Mutations in a nanobody designed against ACR

Target, ACR from Rhodobacterales: MTRTALFSFLTTIATATAAFSACSETHVDLKGDWGQARFMVEVADDPAERSQGLMNRENMARSAGMLFVYEFPQRVAFWMRNTLIPLDMIFLDDTGTVQRVHENAIPLDETAIPGGDNIQYVLEINAGLAALYGIDEGTVLRHPSIGENAVWGCKDEN

Starting nanobody, numbered sequentially along the chain: QVQLQESGGGLVQPGGSLRLSCAASGRTSDIYRMSWFRQAPGKEREFVAVARGSGGRTFYADSVQGRFTVSRDDAKNTVYLQMNSLKPEDTAVYYCAILIERGKWLFLGYWGQGTQVTVSS

Modelled complex:
């Protein structure tokens, strides 16, 4: 009987789908002329977390990723040192706008991958998914970590 | 619920050709994009090619660009992969995958069971 009341309560919370579509630390949303998509993320927002990244992970769920957050826009380069999962790397400026997509970064390849000069966020997802979804330059990302310059704010209407 | 059935795999000599098919059945009205991935022994599944709707653009992994052609027949809900100039490195299980659309949201939905391609002399 009390468990049935909890379902009614959860149903009421579920009707807040608009809040459900809002930002959360645990996911990013992306949109462009291709549509919208959501990836579940871990956030790397300090030097130790960013340096570790996805190193030594043997797999990653299909719609998962990692969001790297810098304190300010800067020149960045990434590599696949100790990284076993093939990845797409998506480089974003301080507005959350995609500036460059590097597809199919090769596991264990320590060759530097330049991301650009004005990058504040990097999203890593499983290789091939950027092409599959159509994620390209001009795609915008929303997440609580993107600051007041966000093109797609966390309080924006869908 | 969508079901995917891959076919066309087999054994082929280097330099040879194969054509893979993946037919979708069930609730196919939501299918937005159809794609190919592959998994070689001891490696992770990797992207091969995507067809972005009928008459839409195609995209390829660098390793297959110029050798493979993806195409889509929306009337049959089928995606094809024409593989030419095959190399031993193309040996893998090839999987069909679809991206479904609900409203403005896209979801990576379904995988097929795979079809084996073996390139050896």
């Amino acid at each position: 009987m009390t468990r049935t009341a909890l379902f009614s309560f959860l149903t009421t919370i579920a009707t807040a789908t608009a809040a459900f579509s809002a930002c959360s630390e645990t996911h990013v949303d992306l949109k462009g002329d291709w549509g919208q998509a959501r990836f579940m993320v871990e956030v790397a927002d300090d030097p130790a977390e960013r340096s570790q990244g996805l190193m030594n992970r043997e797999n990653m769920a299909r719609s998962a990723g990692m969001l790297f957050v810098y304190e300010f826009p800067q020149r960045v380069a990434f590599w696949m040192r100790n990284t076993l999962i093939p990845l797409d790397m998506i480089f974003l400026d301080d507005t959350g706008t995609v500036q460059r997509v590097h597809e199919n970064a090769i596991p264990l390849d320590e060759t530097a991958i330049p991301g650009g000069d004005n990058i504040q966020y990097v999203l890593e997802i499983n290789a091939g998914l950027a092409a599959l979804y159509g994620i390209d330059e001009g795609t915008v990302l929303r997440h609580p970590s993107i600051g007041e310059n966000a093109v797609w704010g966390c309080k924006d209407e869908n | 619920q969508v079901q995917l059935q891959e076919s066309g795999g087999g054994l082929v000599q280097p330099g040879g050709s194969l054509r893979l098919s993946c037919a979708a059945s069930g609730r196919t009205s939501d299918i937005y994009r159809m794609s190919w991935f592959r998994q070689a022994p001891g490696k992770e599944r990797e992207f091969v090619a995507v067809a972005r709707g009928s008459g839409g653009r195609t995209f390829y992994a660098d390793s297959v660009q110029g050798r493979f052609t993806v195409s889509r027949d929306d009337a049959k809900n089928t995606v094809y992969l024409q593989m030419n100039s095959l190399k031993p490195e193309d040996t893998a299980v090839y999987y069909c995958a679809i991206l479904i659309e609900r409203g403005k949201w896209l979801f990576l939905g379904y995988w097929g069971q795979g079809t084996q391609v073996t390139v050896s002399s």

All structures and outcomes came from a structure prediction model and its scoring of the interface, with no experimental confirmation.

Variant 1. Methionine in place of the binder's Arg52 (CDR2), with isoleucine in place of Leu99 (CDR3), was far inferior to the starting design by the score. Arg52 had hydrogen-bonded to the backbone of target Ala131, whereas methionine found no stable partner. Ile99 still lay against target Leu132 and Tyr133. The pose shifted, and binder Tyr32 and Arg33 lost their hydrogen bonds to the target backbone while Phe107 and Trp111 gained others. The two mutations' effects could not be separated.

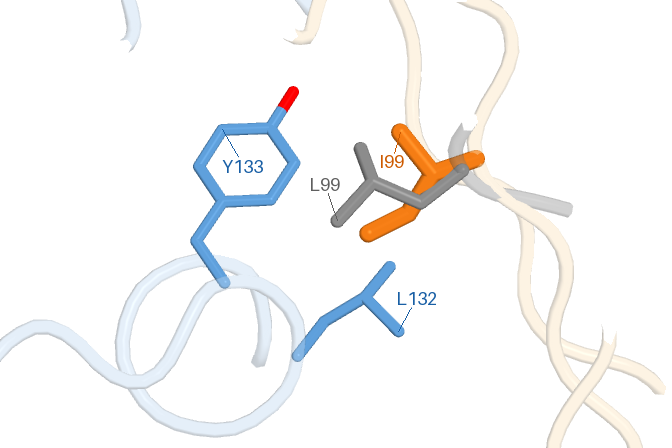
Isoleucine in place of Leu99 beside target Leu132 and Tyr133, with the old side chain gray, the new one orange and target residues blue. These views use one predicted model apiece and draw its polar contacts as dashes; the text follows the consensus of the predictions, so the two can differ.

Variant 2. Lysine in place of Tyr32 (CDR1), with arginine in place of Glu101 (CDR3), was predicted to strengthen binding, and this became the running best. Tyr32 had hydrogen-bonded to the backbone of target Trp34, which lysine only grazed. Position 101 had no lasting contact before or after, so the contacts did not explain the gain.

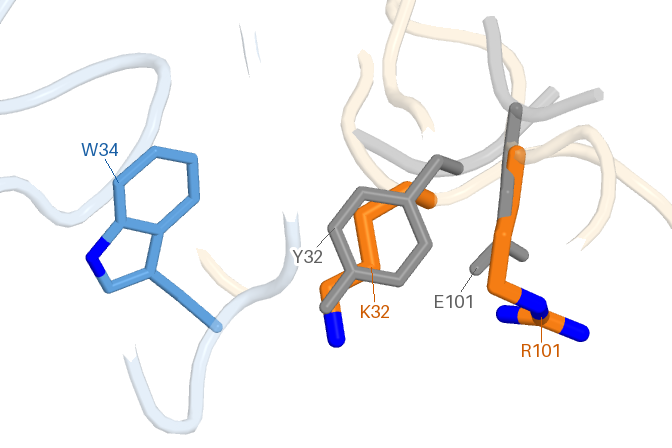
Lysine in place of Tyr32 and arginine in place of Glu101, with target Trp34.

Variant 3. Glycine in place of Ser35 (CDR1) and leucine in place of Phe59 (CDR2) gave a poorer predicted binder than the running best. Glycine lost serine's faint contact with target Leu132, while leucine still met target Ala131. Binder Phe37 and Leu108 parted from target Leu129 and Leu132, respectively, suggesting that one or both smaller residues loosened the fit against this helix.

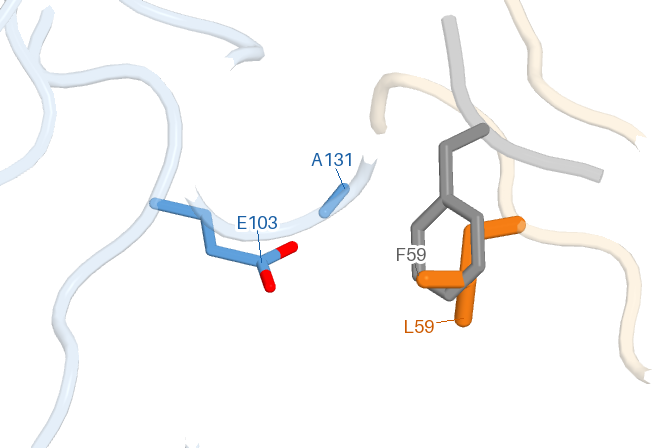
Leucine in place of Phe59, with target Glu103 and Ala131.

Variant 4. With arginine in place of Lys104 and phenylalanine in place of Trp105, both in CDR3, predicted binding was reduced. Phenylalanine kept tryptophan's contacts with target Asp29, Gln36 and Ala37 and added Arg38. Arginine hydrogen-bonded to Gln36 but lacked lysine's backbone-to-backbone bond, and it came near the positive charge of target Arg142. Binder Leu106 also left target Trp34. Any of these changes might have contributed.

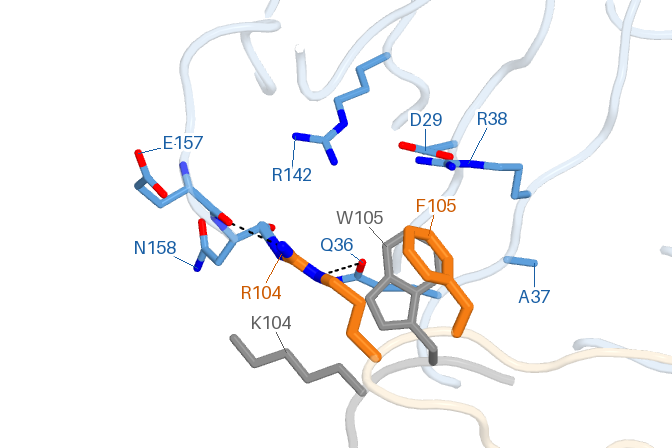
Arginine in place of Lys104 and phenylalanine in place of Trp105, with target residues including Asp29, Gln36, Arg38 and Arg142.

Variant 5. Isoleucine in place of Leu99, this time alone, was predicted to weaken binding. Both isomers touched target Leu132 and Tyr133, but binder Phe37 lost contact with target Leu129. Isoleucine branches closer to the backbone, which may have disturbed the surrounding fit.

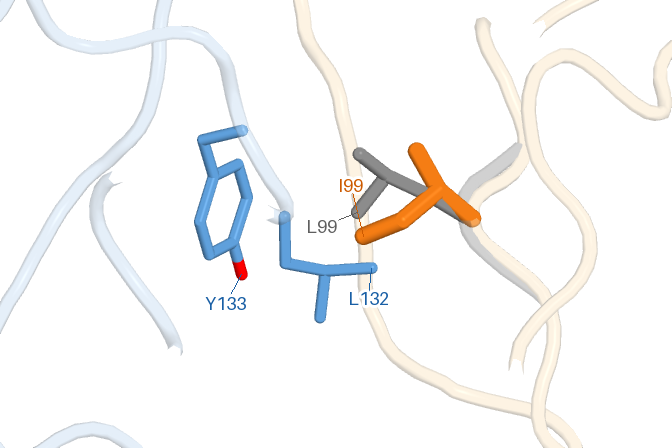
Isoleucine in place of Leu99, with target Leu132 and Tyr133.

Variant 6. Tyrosine in place of Trp105 was inferior by the score. It retained tryptophan's contacts and added hydrogen bonds to target Asp29, Arg38 and Arg142, but the backbone bond between binder Lys104 and target Gln36 disappeared, as in variant 4. That pairing may have mattered more than new bonds to charged groups, which must compete with water.

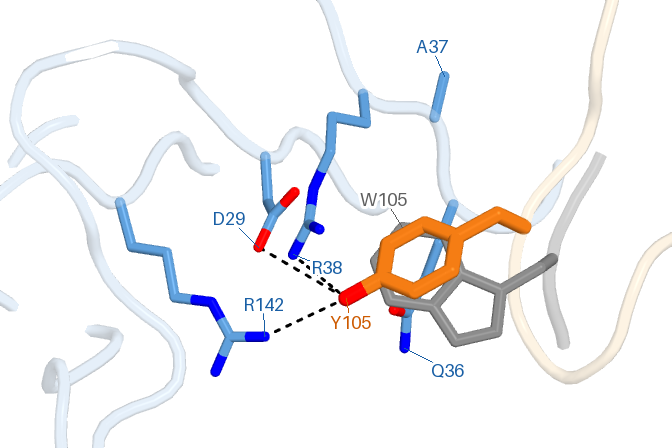
Tyrosine in place of Trp105, with target Asp29, Gln36, Ala37, Arg38 and Arg142.

Variant 7. Methionine in place of Lys32 and asparagine in place of Leu108 (CDR3) were computed to be highly unfavorable together. Lys32 had brushed target Trp34, and Leu108 had rested against target Leu132. The variant could not be placed reliably, leaving its contacts unknown. A polar amide facing a hydrophobic surface was a plausible cause, though neither mutation was tested alone.

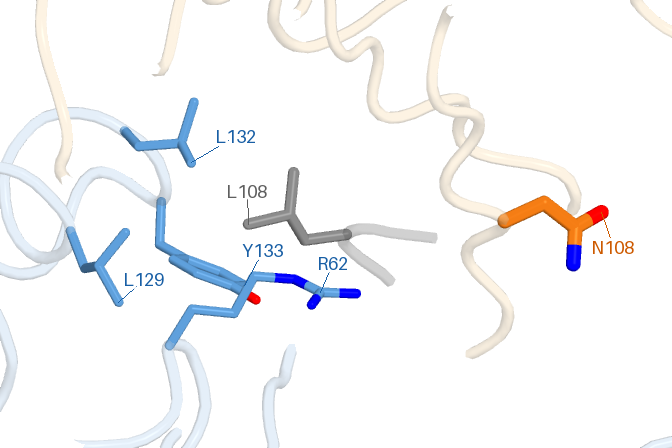
Asparagine in place of Leu108, laid onto the earlier design's pose, with target Arg62, Leu129, Leu132 and Tyr133.

Variant 8. Aspartate in place of Arg52 left predicted binding essentially unchanged and was not carried forward. The hydrogen bond to the backbone of target Ala131 vanished, and binder Phe47 replaced Phe59 against that alanine. Since even a charge reversal was tolerated, the arginine's bond appeared dispensable.

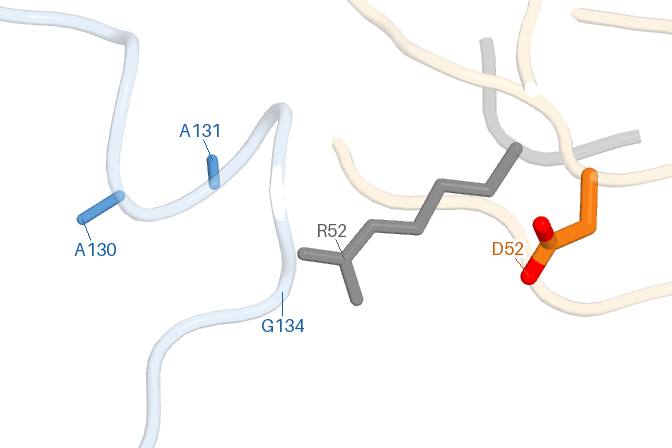
Aspartate in place of Arg52, with target Ala130, Ala131 and Gly134.

Variant 9. Tyrosine in place of Lys104 was about level by the score, so the running best kept lysine. Both residues lay against target Gln36 and paired with its backbone. That bond uses main-chain atoms, which probably explained why such a different side chain was accommodated.

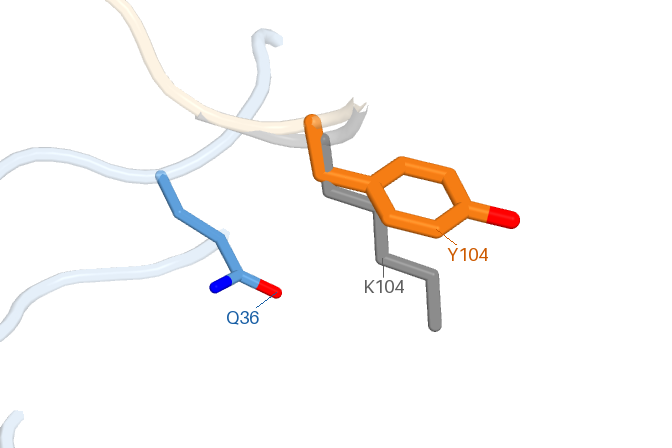
Tyrosine in place of Lys104, with target Gln36.

Variant 10. Isoleucine in place of Leu108 made a much poorer predicted binder. It preserved leucine's contact with target Leu132 and also reached target Arg62, so no lost contact accounted for the drop. Sensitivity to an isomer suggested that exact shape mattered here beyond hydrophobicity.

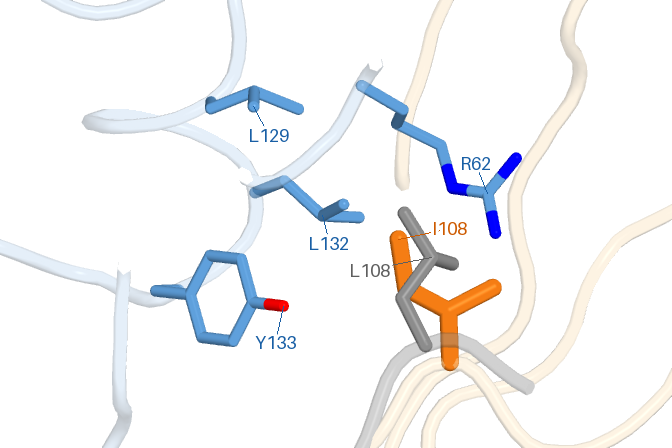
Isoleucine in place of Leu108, with target Arg62, Leu129, Leu132 and Tyr133.

Variant 11. Aspartate in place of Lys104, combined with isoleucine in place of Leu108, greatly reduced predicted binding. Aspartate maintained the backbone pairing with target Gln36, and isoleucine still met target Leu132, although binder Phe37 no longer did. Ile108 alone had caused a large drop, so aspartate's own effect remained unclear.

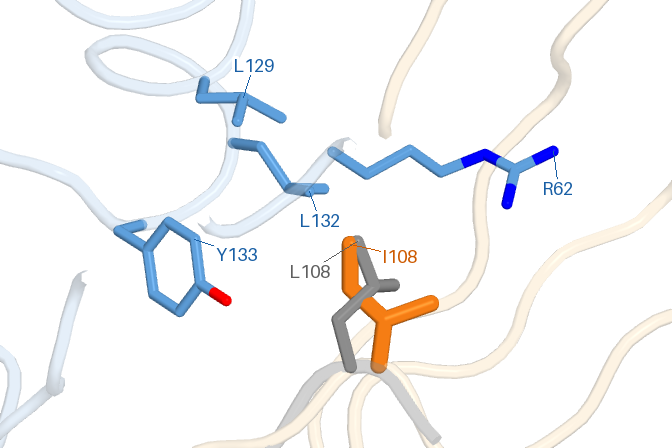
Isoleucine in place of Leu108 in the double mutant, with target Arg62, Leu129, Leu132 and Tyr133.

Variant 12. Threonine in place of Leu106 (CDR3) was predicted to weaken binding severely. Leucine had nestled against target Trp34 and Tyr133 while its backbone bonded to that of Gln36. With threonine, no dependable binding geometry emerged. The shorter, more polar side chain probably could not bridge the aromatic residues and anchor the loop.

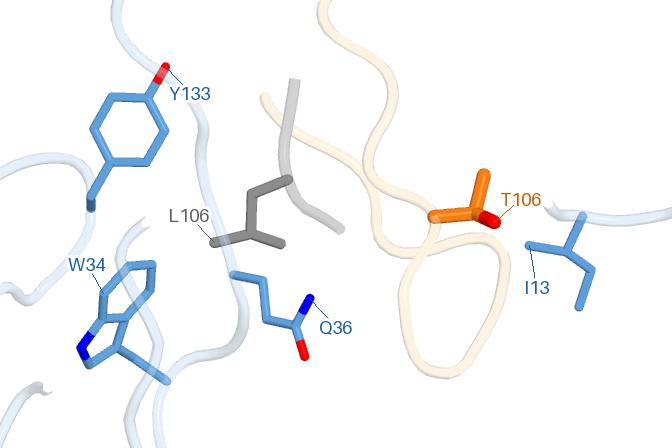
Threonine in place of Leu106, laid onto the earlier design's pose, with target Ile13, Trp34, Gln36 and Tyr133.

Variant 13. Leucine in place of Arg33 (CDR1) and tyrosine in place of Arg52 proved far inferior by the score. The arginines had hydrogen-bonded to the target backbone at Leu132 and Ala131, respectively, and Arg33 had also leaned on Leu132. The new complex was too uncertain to interpret. Position 52 had tolerated aspartate, which cast suspicion on losing Arg33, but tyrosine's bulk could also have been responsible.

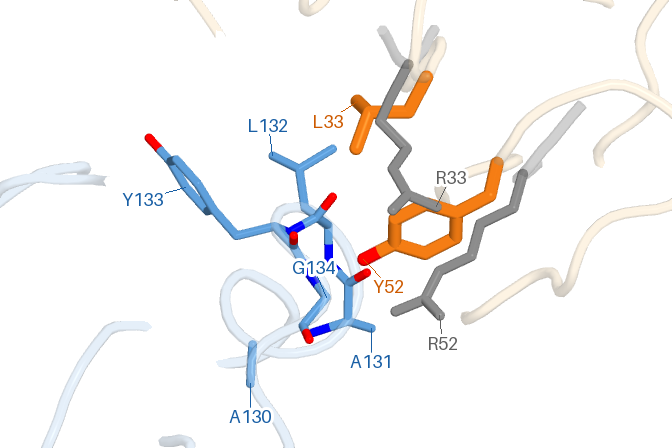
Leucine in place of Arg33 and tyrosine in place of Arg52, laid onto the earlier design's pose, with target Ala130 through Gly134.

Variant 14. Phenylalanine in place of Leu108 was computed to be strongly unfavorable. The ring kept the contact with target Leu132 and added Arg62, while binder Phe37 separated from target Leu129. As with isoleucine, another hydrophobic side chain did not stand in for leucine, again suggesting a narrow shape requirement.

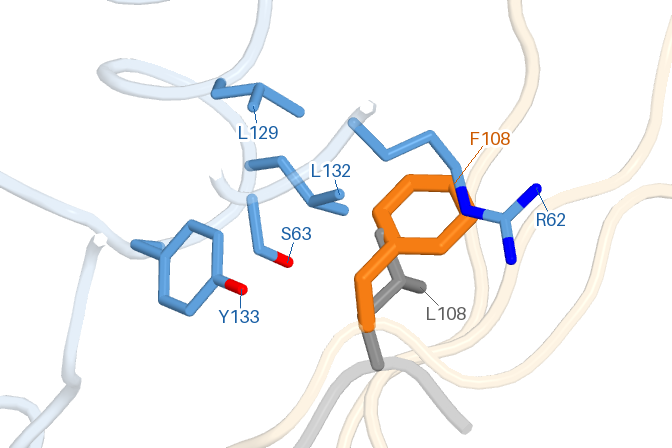
Phenylalanine in place of Leu108, with target Arg62, Ser63, Leu129, Leu132 and Tyr133.

Variant 15. With glutamate in place of Ile100 (CDR3), predicted binding was improved, giving a new running best. Neither residue consistently touched the target. Elsewhere, binder Asp62 gained contact with target Ile106, while target Leu132 lost its hydrogen bond from binder Arg33 and its contact with binder Val50. These changes offered no clear explanation, though an indirect effect on the loop's conformation was possible.

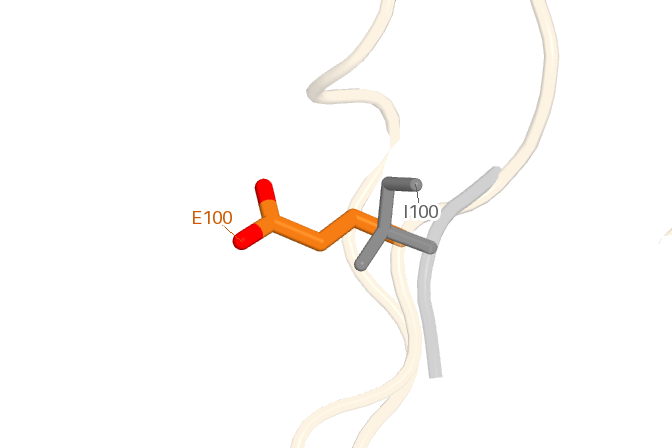
Glutamate in place of Ile100, with no target residue near enough to draw.

Variant 15 was the overall best: QVQLQESGGGLVQPGGSLRLSCAASGRTSDIKRMSWFRQAPGKEREFVAVARGSGGRTFYADSVQGRFTVSRDDAKNTVYLQMNSLKPEDTAVYYCAILERRGKWLFLGYWGQGTQVTVSS

It carried lysine in place of Tyr32, glutamate in place of Ile100 and arginine in place of Glu101. It was a far better predicted binder than the starting design, and its interface was modelled with confidence.

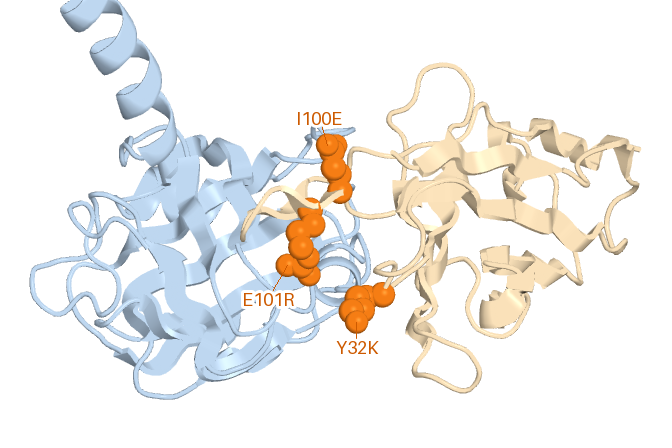
The whole final complex, with the target pale blue, the binder pale orange and side chains that differ from the start as orange spheres.

Against this target, the predictions favored hydrophobic coverage of the helix bearing Leu129, Ala131, Leu132 and Tyr133. Binder Leu99, Leu106 and Leu108 supplied it, alongside Phe37, Phe59 and the long side chain of Arg33. They also favored backbone pairing of binder positions 104 and 106 with target Gln36, with lysine or tyrosine at 104 and tryptophan at 105. Position 52 accepted either charge. The changes to avoid were isoleucine at 99, isoleucine or phenylalanine at 108, threonine at 106 and tyrosine at 105, even where they added contacts. The predicted gains came from variants that left these core residues in place and put charged side chains at loop positions with little or no target contact.